# Designing a nanobody against a LexA family protein

The target is a LexA family protein from Bacillaceae, and the sequence used may be just one of its domains.

Target sequence: MCEGKEYKQCISEQIVLYAIKKFINHYGYPPTFRELTHICDFHSTSTTSRYLNTLKSKGIIDYTPKIPRSIRITKSN

Starting nanobody: QVQLVETGGGLVQPGGSLRLSCTASGFIFEFNSMNWVRQAPGKGLEWLSRISGVRGRTKYADSVKGRFTISRDNAKNTLYLQMNSLQPDDTAVYFCARSTLNFGPGIGAFESWGQGTQVTVSS

Predicted starting complex, target first:
Amino acid sequence: MCEGKEYKQCISEQIVLYAIKKFINHYGYPPTFRELTHICDFHSTSTTSRYLNTLKSKGIIDYTPKIPRSIRITKSN
Amino acid sequence: QVQLVETGGGLVQPGGSLRLSCTASGFIFEFNSMNWVRQAPGKGLEWLSRISGVRGRTKYADSVKGRFTISRDNAKNTLYLQMNSLQPDDTAVYFCARSTLNFGPGIGAFESWGQGTQVTVSS
């Protein structure tokens, strides 16, 4: 799973993805960036955006900038 | 309905130990930072400790660091406070509290509170 020099980054990405999945399963709609920042205990929404961008670049999620609640899981499971 | 219910308070001798529990319902427990706060007779509220939800990061007030341990069991929706080396000035009503965001050490905005449980340290 998460190994090596990128362990902290990898763990944070997994936490963000977990929070997205759990939020959608519970509420039926995706969280906002602000909600994710709170849920994941990040210091700012900038931190959340970085992890979301990384997950998007890996094809795991997608979202539309400036459109609230536009996060979706795009990787087939 | 959001509910927080503290249990485990009681009378204990100086040097003794107690473990407090706080059972939560009505919200996603794992998505929330949880706190312990106390109010001694005739005094204001004193924040004691916080534990973040998903990441489990802990913070402690200097007055209790090394003696108190905060923990949580997200599967049981339960927050704990293990209190060791209790002294008479630890006598207070102890509350668990749900916080929204961005708290460091100290009192911040809390969205929900329990009813409190009395801890009395006396010989």

Residues are numbered sequentially along each chain, without an antibody numbering scheme. The target site comprises I15, Y18, A19, K22, F23, H26, Y27, H38, I39 and C40 in helices, plus D41, F42 and H43 in a loop.

Nothing here has been measured: all structures and effects on binding are computed. Each mutant is made from, and compared with, the incumbent, the best design so far.

## 1. What does F31S do in CDR1?

Result: F31S is a predicted loss, so the starting design stays. The binder's F31 rests against target A19, K22, F23 and I39, whereas the serine mutant cannot be reliably placed on the target. A small polar side chain probably cannot cover this largely nonpolar patch.

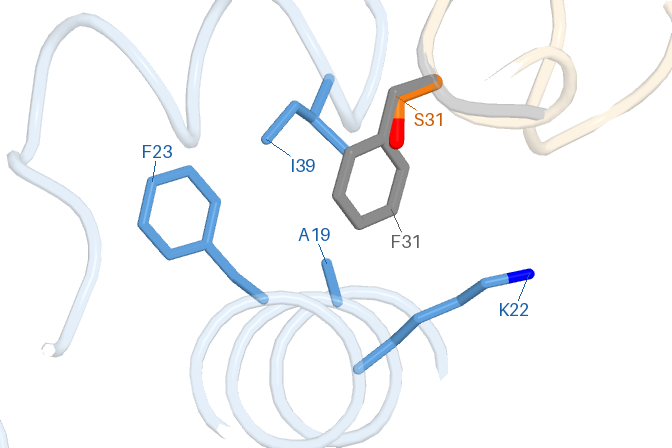
F31S is overlaid on the earlier pose beside target A19, K22, F23 and I39, with the old side chain gray, the new one orange and target residues blue. These views use one predicted model apiece and draw its polar contacts as dashes; the text goes by what most predictions agree on, which may be fewer bonds.

## 2. How do S52D and T100P fare together?

Result: The pair is predicted to be damaging and is dropped. In the incumbent, S52 hydrogen-bonds to target D41, and the backbone of T100 to target H38. The mutant has no dependable binding geometry. Aspartate might repel D41 and proline restricts the backbone, but neither effect is isolated.

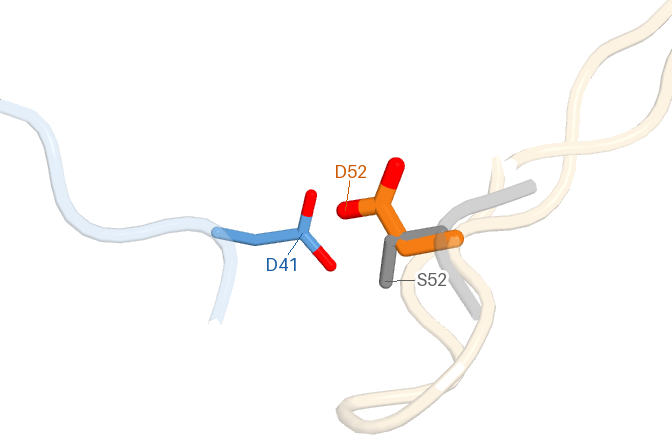
S52D is shown with target D41.

## 3. What happens with F31Y and N102S?

Result: This is a predicted loss, and the incumbent stands. The binder's N102 has no stable target contact to lose, so suspicion falls on the hydroxyl that tyrosine brings to F31's nonpolar patch. That remains a guess, since two residues change and the mutant's placement is uncertain.

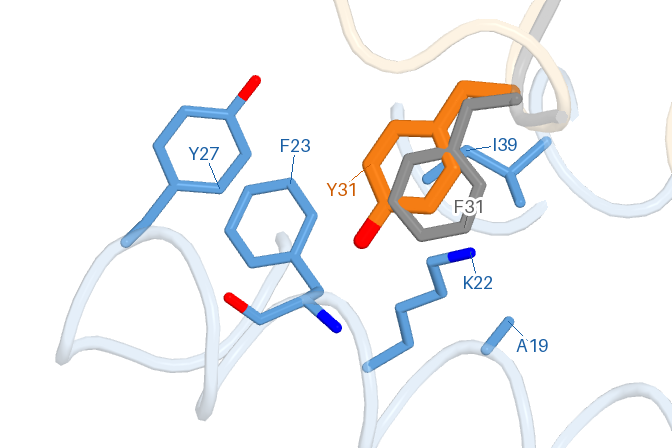
F31Y is overlaid on the earlier pose beside target A19, K22, F23, Y27 and I39.

## 4. What if F31S comes with T100S?

Result: The combination is predicted to be damaging and is discarded. The ring that meets target A19, K22, F23 and I39 is gone, and again no trustworthy pose emerges. F31S is already a predicted loss alone, so this says little about T100S.

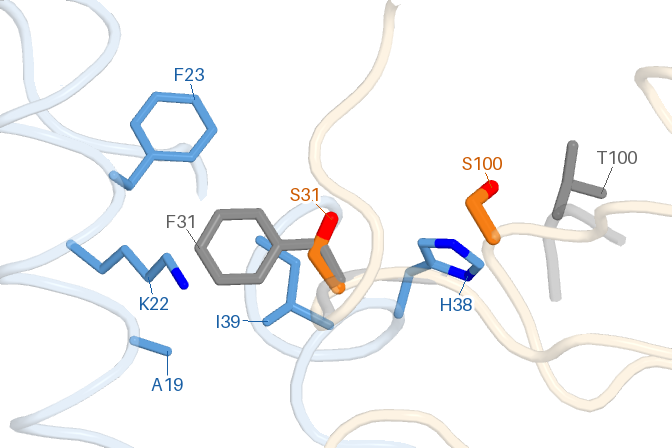
F31S and T100S are overlaid on the earlier pose beside target A19, K22, F23, H38 and I39.

## 5. What does L101G do in CDR3?

Result: L101G is predicted to be tolerated, with no real change, and is not adopted. The binder's leucine leans on target H38, while glycine only grazes it. That side-chain contact appears to contribute little.

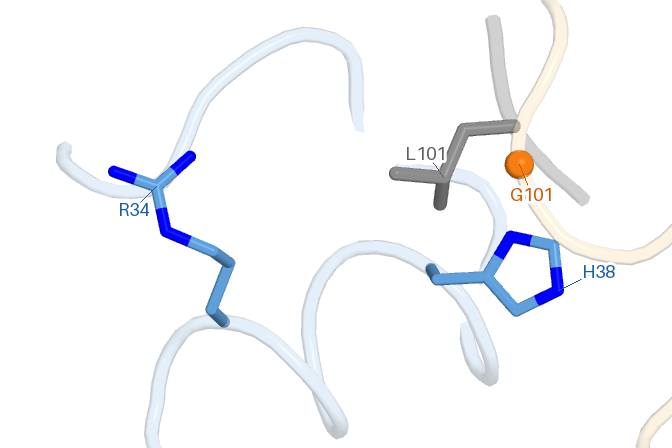
L101G is shown with target R34 and H38.

## 6. How do I28V, T100P and L101G combine?

Result: The trio is predicted to be neutral, leaving the incumbent in place. In CDR1, I28 touches target K22, H26 and Y27, and the shorter valine retains only H26. The binder's P100 and G101 just brush target H38, without the earlier hydrogen bond and packing. These contacts seem dispensable, which makes S52D the likelier cause of mutant 2's predicted loss.

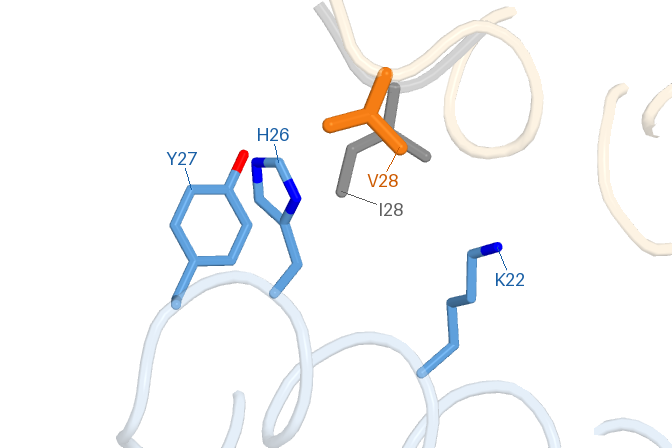
I28V is shown with target K22, H26 and Y27.

## 7. What comes of I28V, V54L and G106N?

Result: They bring a large predicted gain, and this mutant becomes the incumbent. In CDR2, V54 reaches only target I15, but the longer leucine also meets Y18, A19 and I39. The binder's F31 picks up target Y27, V28 again keeps only H26, and CDR3 position 106 has no lasting contact before or after. Fuller hydrophobic packing by L54 is the likeliest explanation, although no mutant tests it alone.

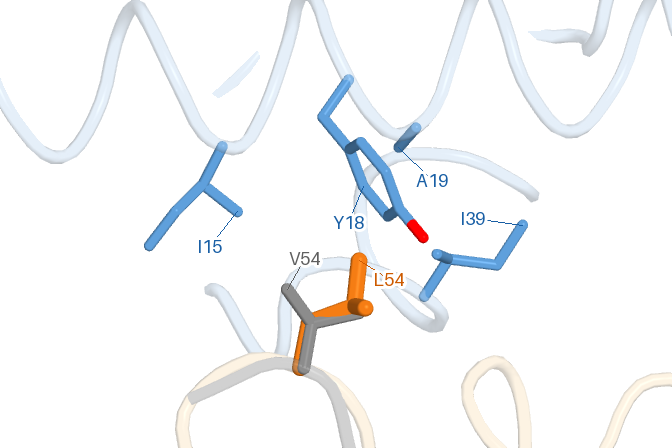
V54L is shown with target I15, Y18, A19 and I39.

## 8. How does L101G fare in this incumbent?

Result: Here L101G is predicted to be advantageous and is carried forward. The binder's L101 no longer has a consistent target contact, and glycine only skims target H38. The contacts do not explain the gain, but comparison with mutant 5 shows that a mutation's effect can depend on the surrounding sequence.

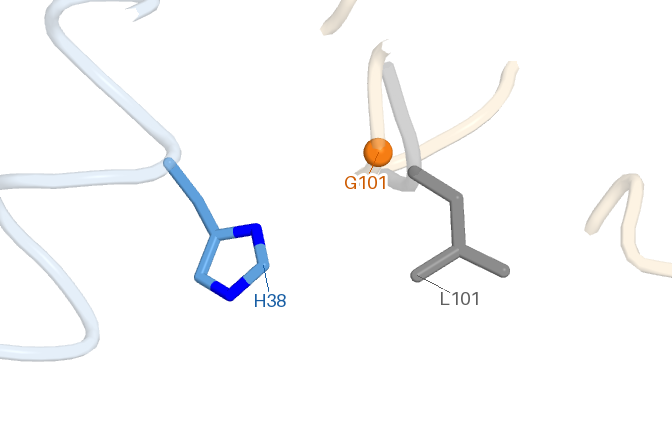
L101G is shown with target H38.

## 9. What happens with G53A and A109L?

Result: A large predicted loss follows, and neither is kept. In CDR2, G53 has no stable target contact, while alanine presses on target I39. The binder's L54 gains a backbone-to-backbone hydrogen bond with I39, and its R55 trades a hydrogen bond to the backbone of target D41 for packing against that residue. CDR3 position 109 makes no lasting contact either way.

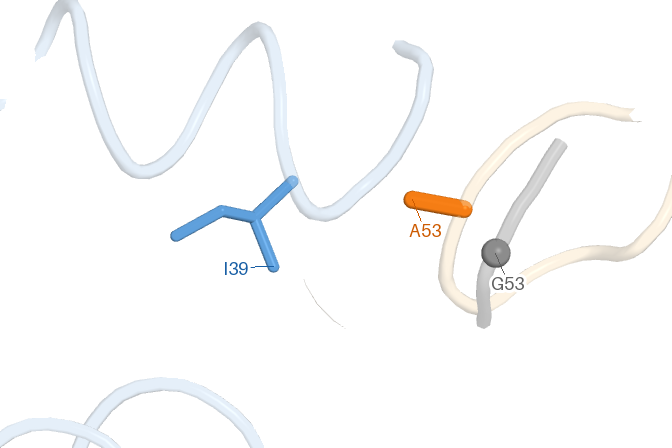
G53A is shown with target I39.

## 10. What does G53A do alone?

Result: G53A is predicted to be severely damaging and is rejected. The same rearrangement appears, with new contacts to target I39 and loss of the bond from the binder's R55 to the D41 backbone. G53A is therefore enough to account for mutant 9. The added methyl group may shift how CDR2 sits, at a cost the extra contacts do not repay.

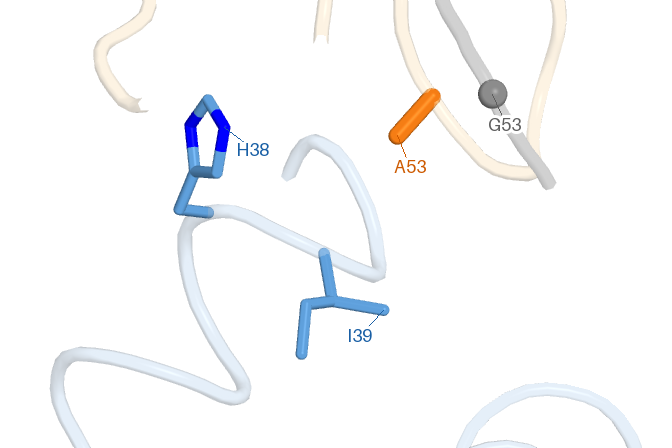
G53A is shown with target H38 and I39.

## 11. What does E30R do in CDR1?

Result: E30R gives a large predicted loss, so the incumbent stays. The binder's E30 lies against target Y18, hydrogen-bonds to it and forms a salt bridge with target K22. With arginine, no reliable complex is predicted. Reversing the charge plausibly turns attraction to K22 into repulsion.

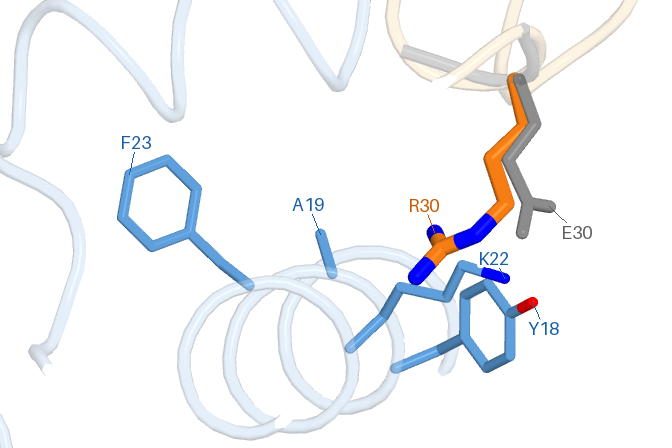
E30R is overlaid on the earlier pose beside target Y18, A19, K22 and F23.

## 12. How do F31Q and G101F fare together?

Result: They are predicted to be highly damaging and are dropped. The incumbent's F31 nestles among target K22, F23, Y27 and I39, while G101 hardly reaches target H38. The mutant cannot be placed with any certainty. Losing the ring to polar glutamine fits the earlier losses at position 31, though bulk at 101 may contribute.

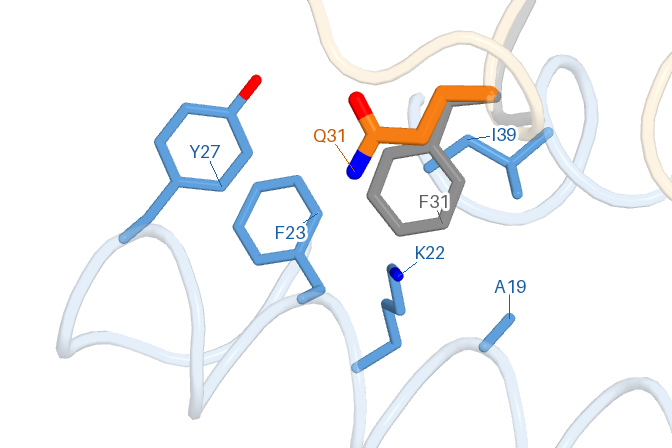
F31Q is overlaid on the earlier pose beside target A19, K22, F23, Y27 and I39.

## 13. What does A109L do alone?

Result: A109L is predicted to be tolerated but brings no gain, so it is not adopted. Neither side chain engages the target consistently. This supports G53A as the source of mutant 9's loss.

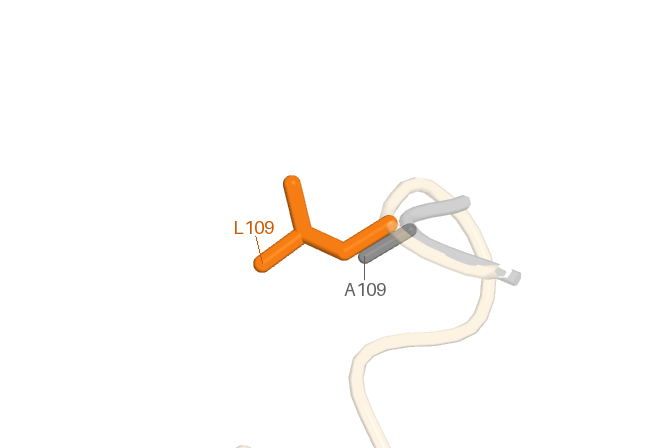
A109L is shown with no target residue near enough to draw.

## 14. How do S33A, G53A and F103S combine?

Result: The outcome is a predicted loss, and the incumbent holds. Binder positions 33 and 103 lack stable target contacts before and after. A53 again meets target I39, with the same added contacts for the binder's L54 and R55, but this time R55 does not lose its hydrogen bond. That may be why the loss is milder than with G53A alone.

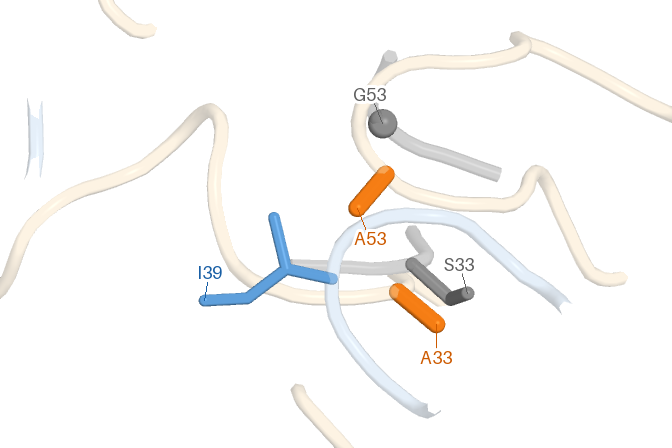
G53A and S33A are shown with target I39.

## 15. What comes of N32Y and P105G?

Result: The pair is predicted to be advantageous and joins the incumbent. Neither position 32 in CDR1 nor 105 in CDR3 keeps a target contact, before or after, so the contacts offer no explanation. An effect on loop shape is possible, and neither mutation can be credited separately.

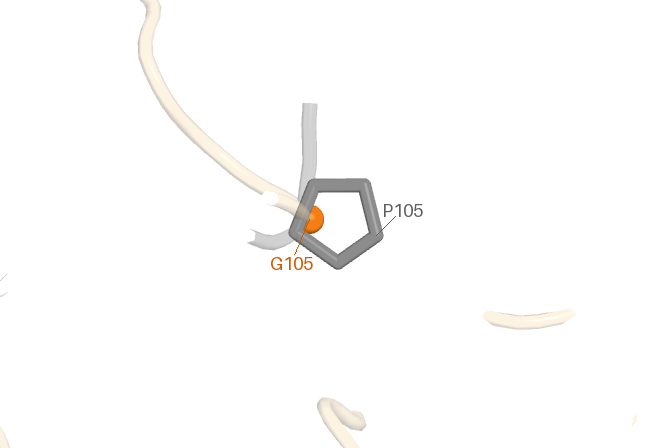
P105G is shown with no target residue near enough to draw.

## 16. What happens with E30L, L54F and N102R?

Result: The three produce a large predicted loss and are discarded. The binder's L30 gives up glutamate's links to target Y18 and K22, while F54 keeps Y18, A19 and I39 but exchanges I15 for K22. R102 reaches the target where asparagine does not, hydrogen-bonding to Y29 and forming packing and a salt bridge with E35, though close to the target's like-charged R69. Losing E30 is a plausible cause, given mutant 11, but the effects are not separated.

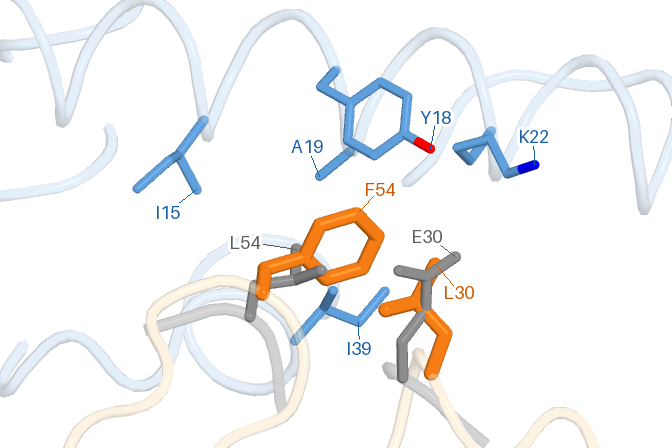
L54F and E30L are shown with target I15, Y18, A19, K22 and I39.

## Which design is best overall?

Mutant 15 is the best, a large predicted gain over the start, although its modelled interface is only moderately certain. It carries I28V, N32Y, V54L, L101G, P105G and G106N.

Final nanobody: QVQLVETGGGLVQPGGSLRLSCTASGFVFEFYSMNWVRQAPGKGLEWLSRISGLRGRTKYADSVKGRFTISRDNAKNTLYLQMNSLQPDDTAVYFCARSTGNFGGNIGAFESWGQGTQVTVSS

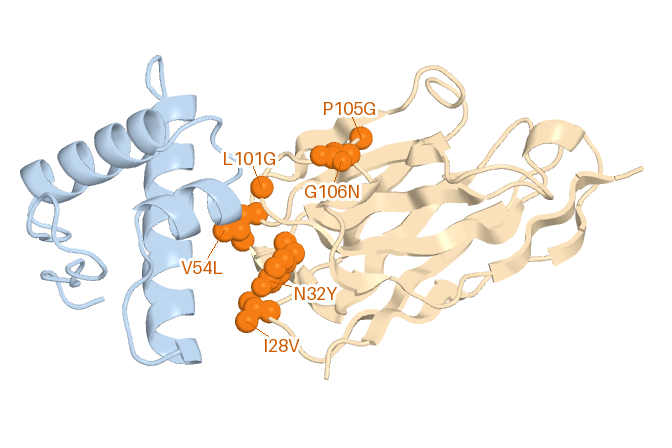
The final complex is shown with the target pale blue, the binder pale orange and the side chains that differ from the start as orange spheres.

## What does this target want from a binder?

The predictions favor a hydrophobic center supplied by CDR1 and CDR2. Phenylalanine at binder position 31 covers target K22, F23, Y27 and I39, and leucine at 54 spans I15, Y18, A19 and I39. At 28, valine against target H26 appears sufficient.

Around that center, they favor complementary polar groups. The binder's acidic E30 pairs with target Y18 and K22. Target D41 takes a hydrogen bond from the binder's small S52, hydrogen bonds to its backbone from R55 and R57, and a salt bridge from R57.

CDR3 makes no firm contact in the final model, where glycine is favored at 101. The predictions also favor keeping glycine at 53, where even alanine is damaging. They argue against polar replacements for F31, against giving up the negative charge at 30 and, more tentatively, against an acid at 52 beside target D41.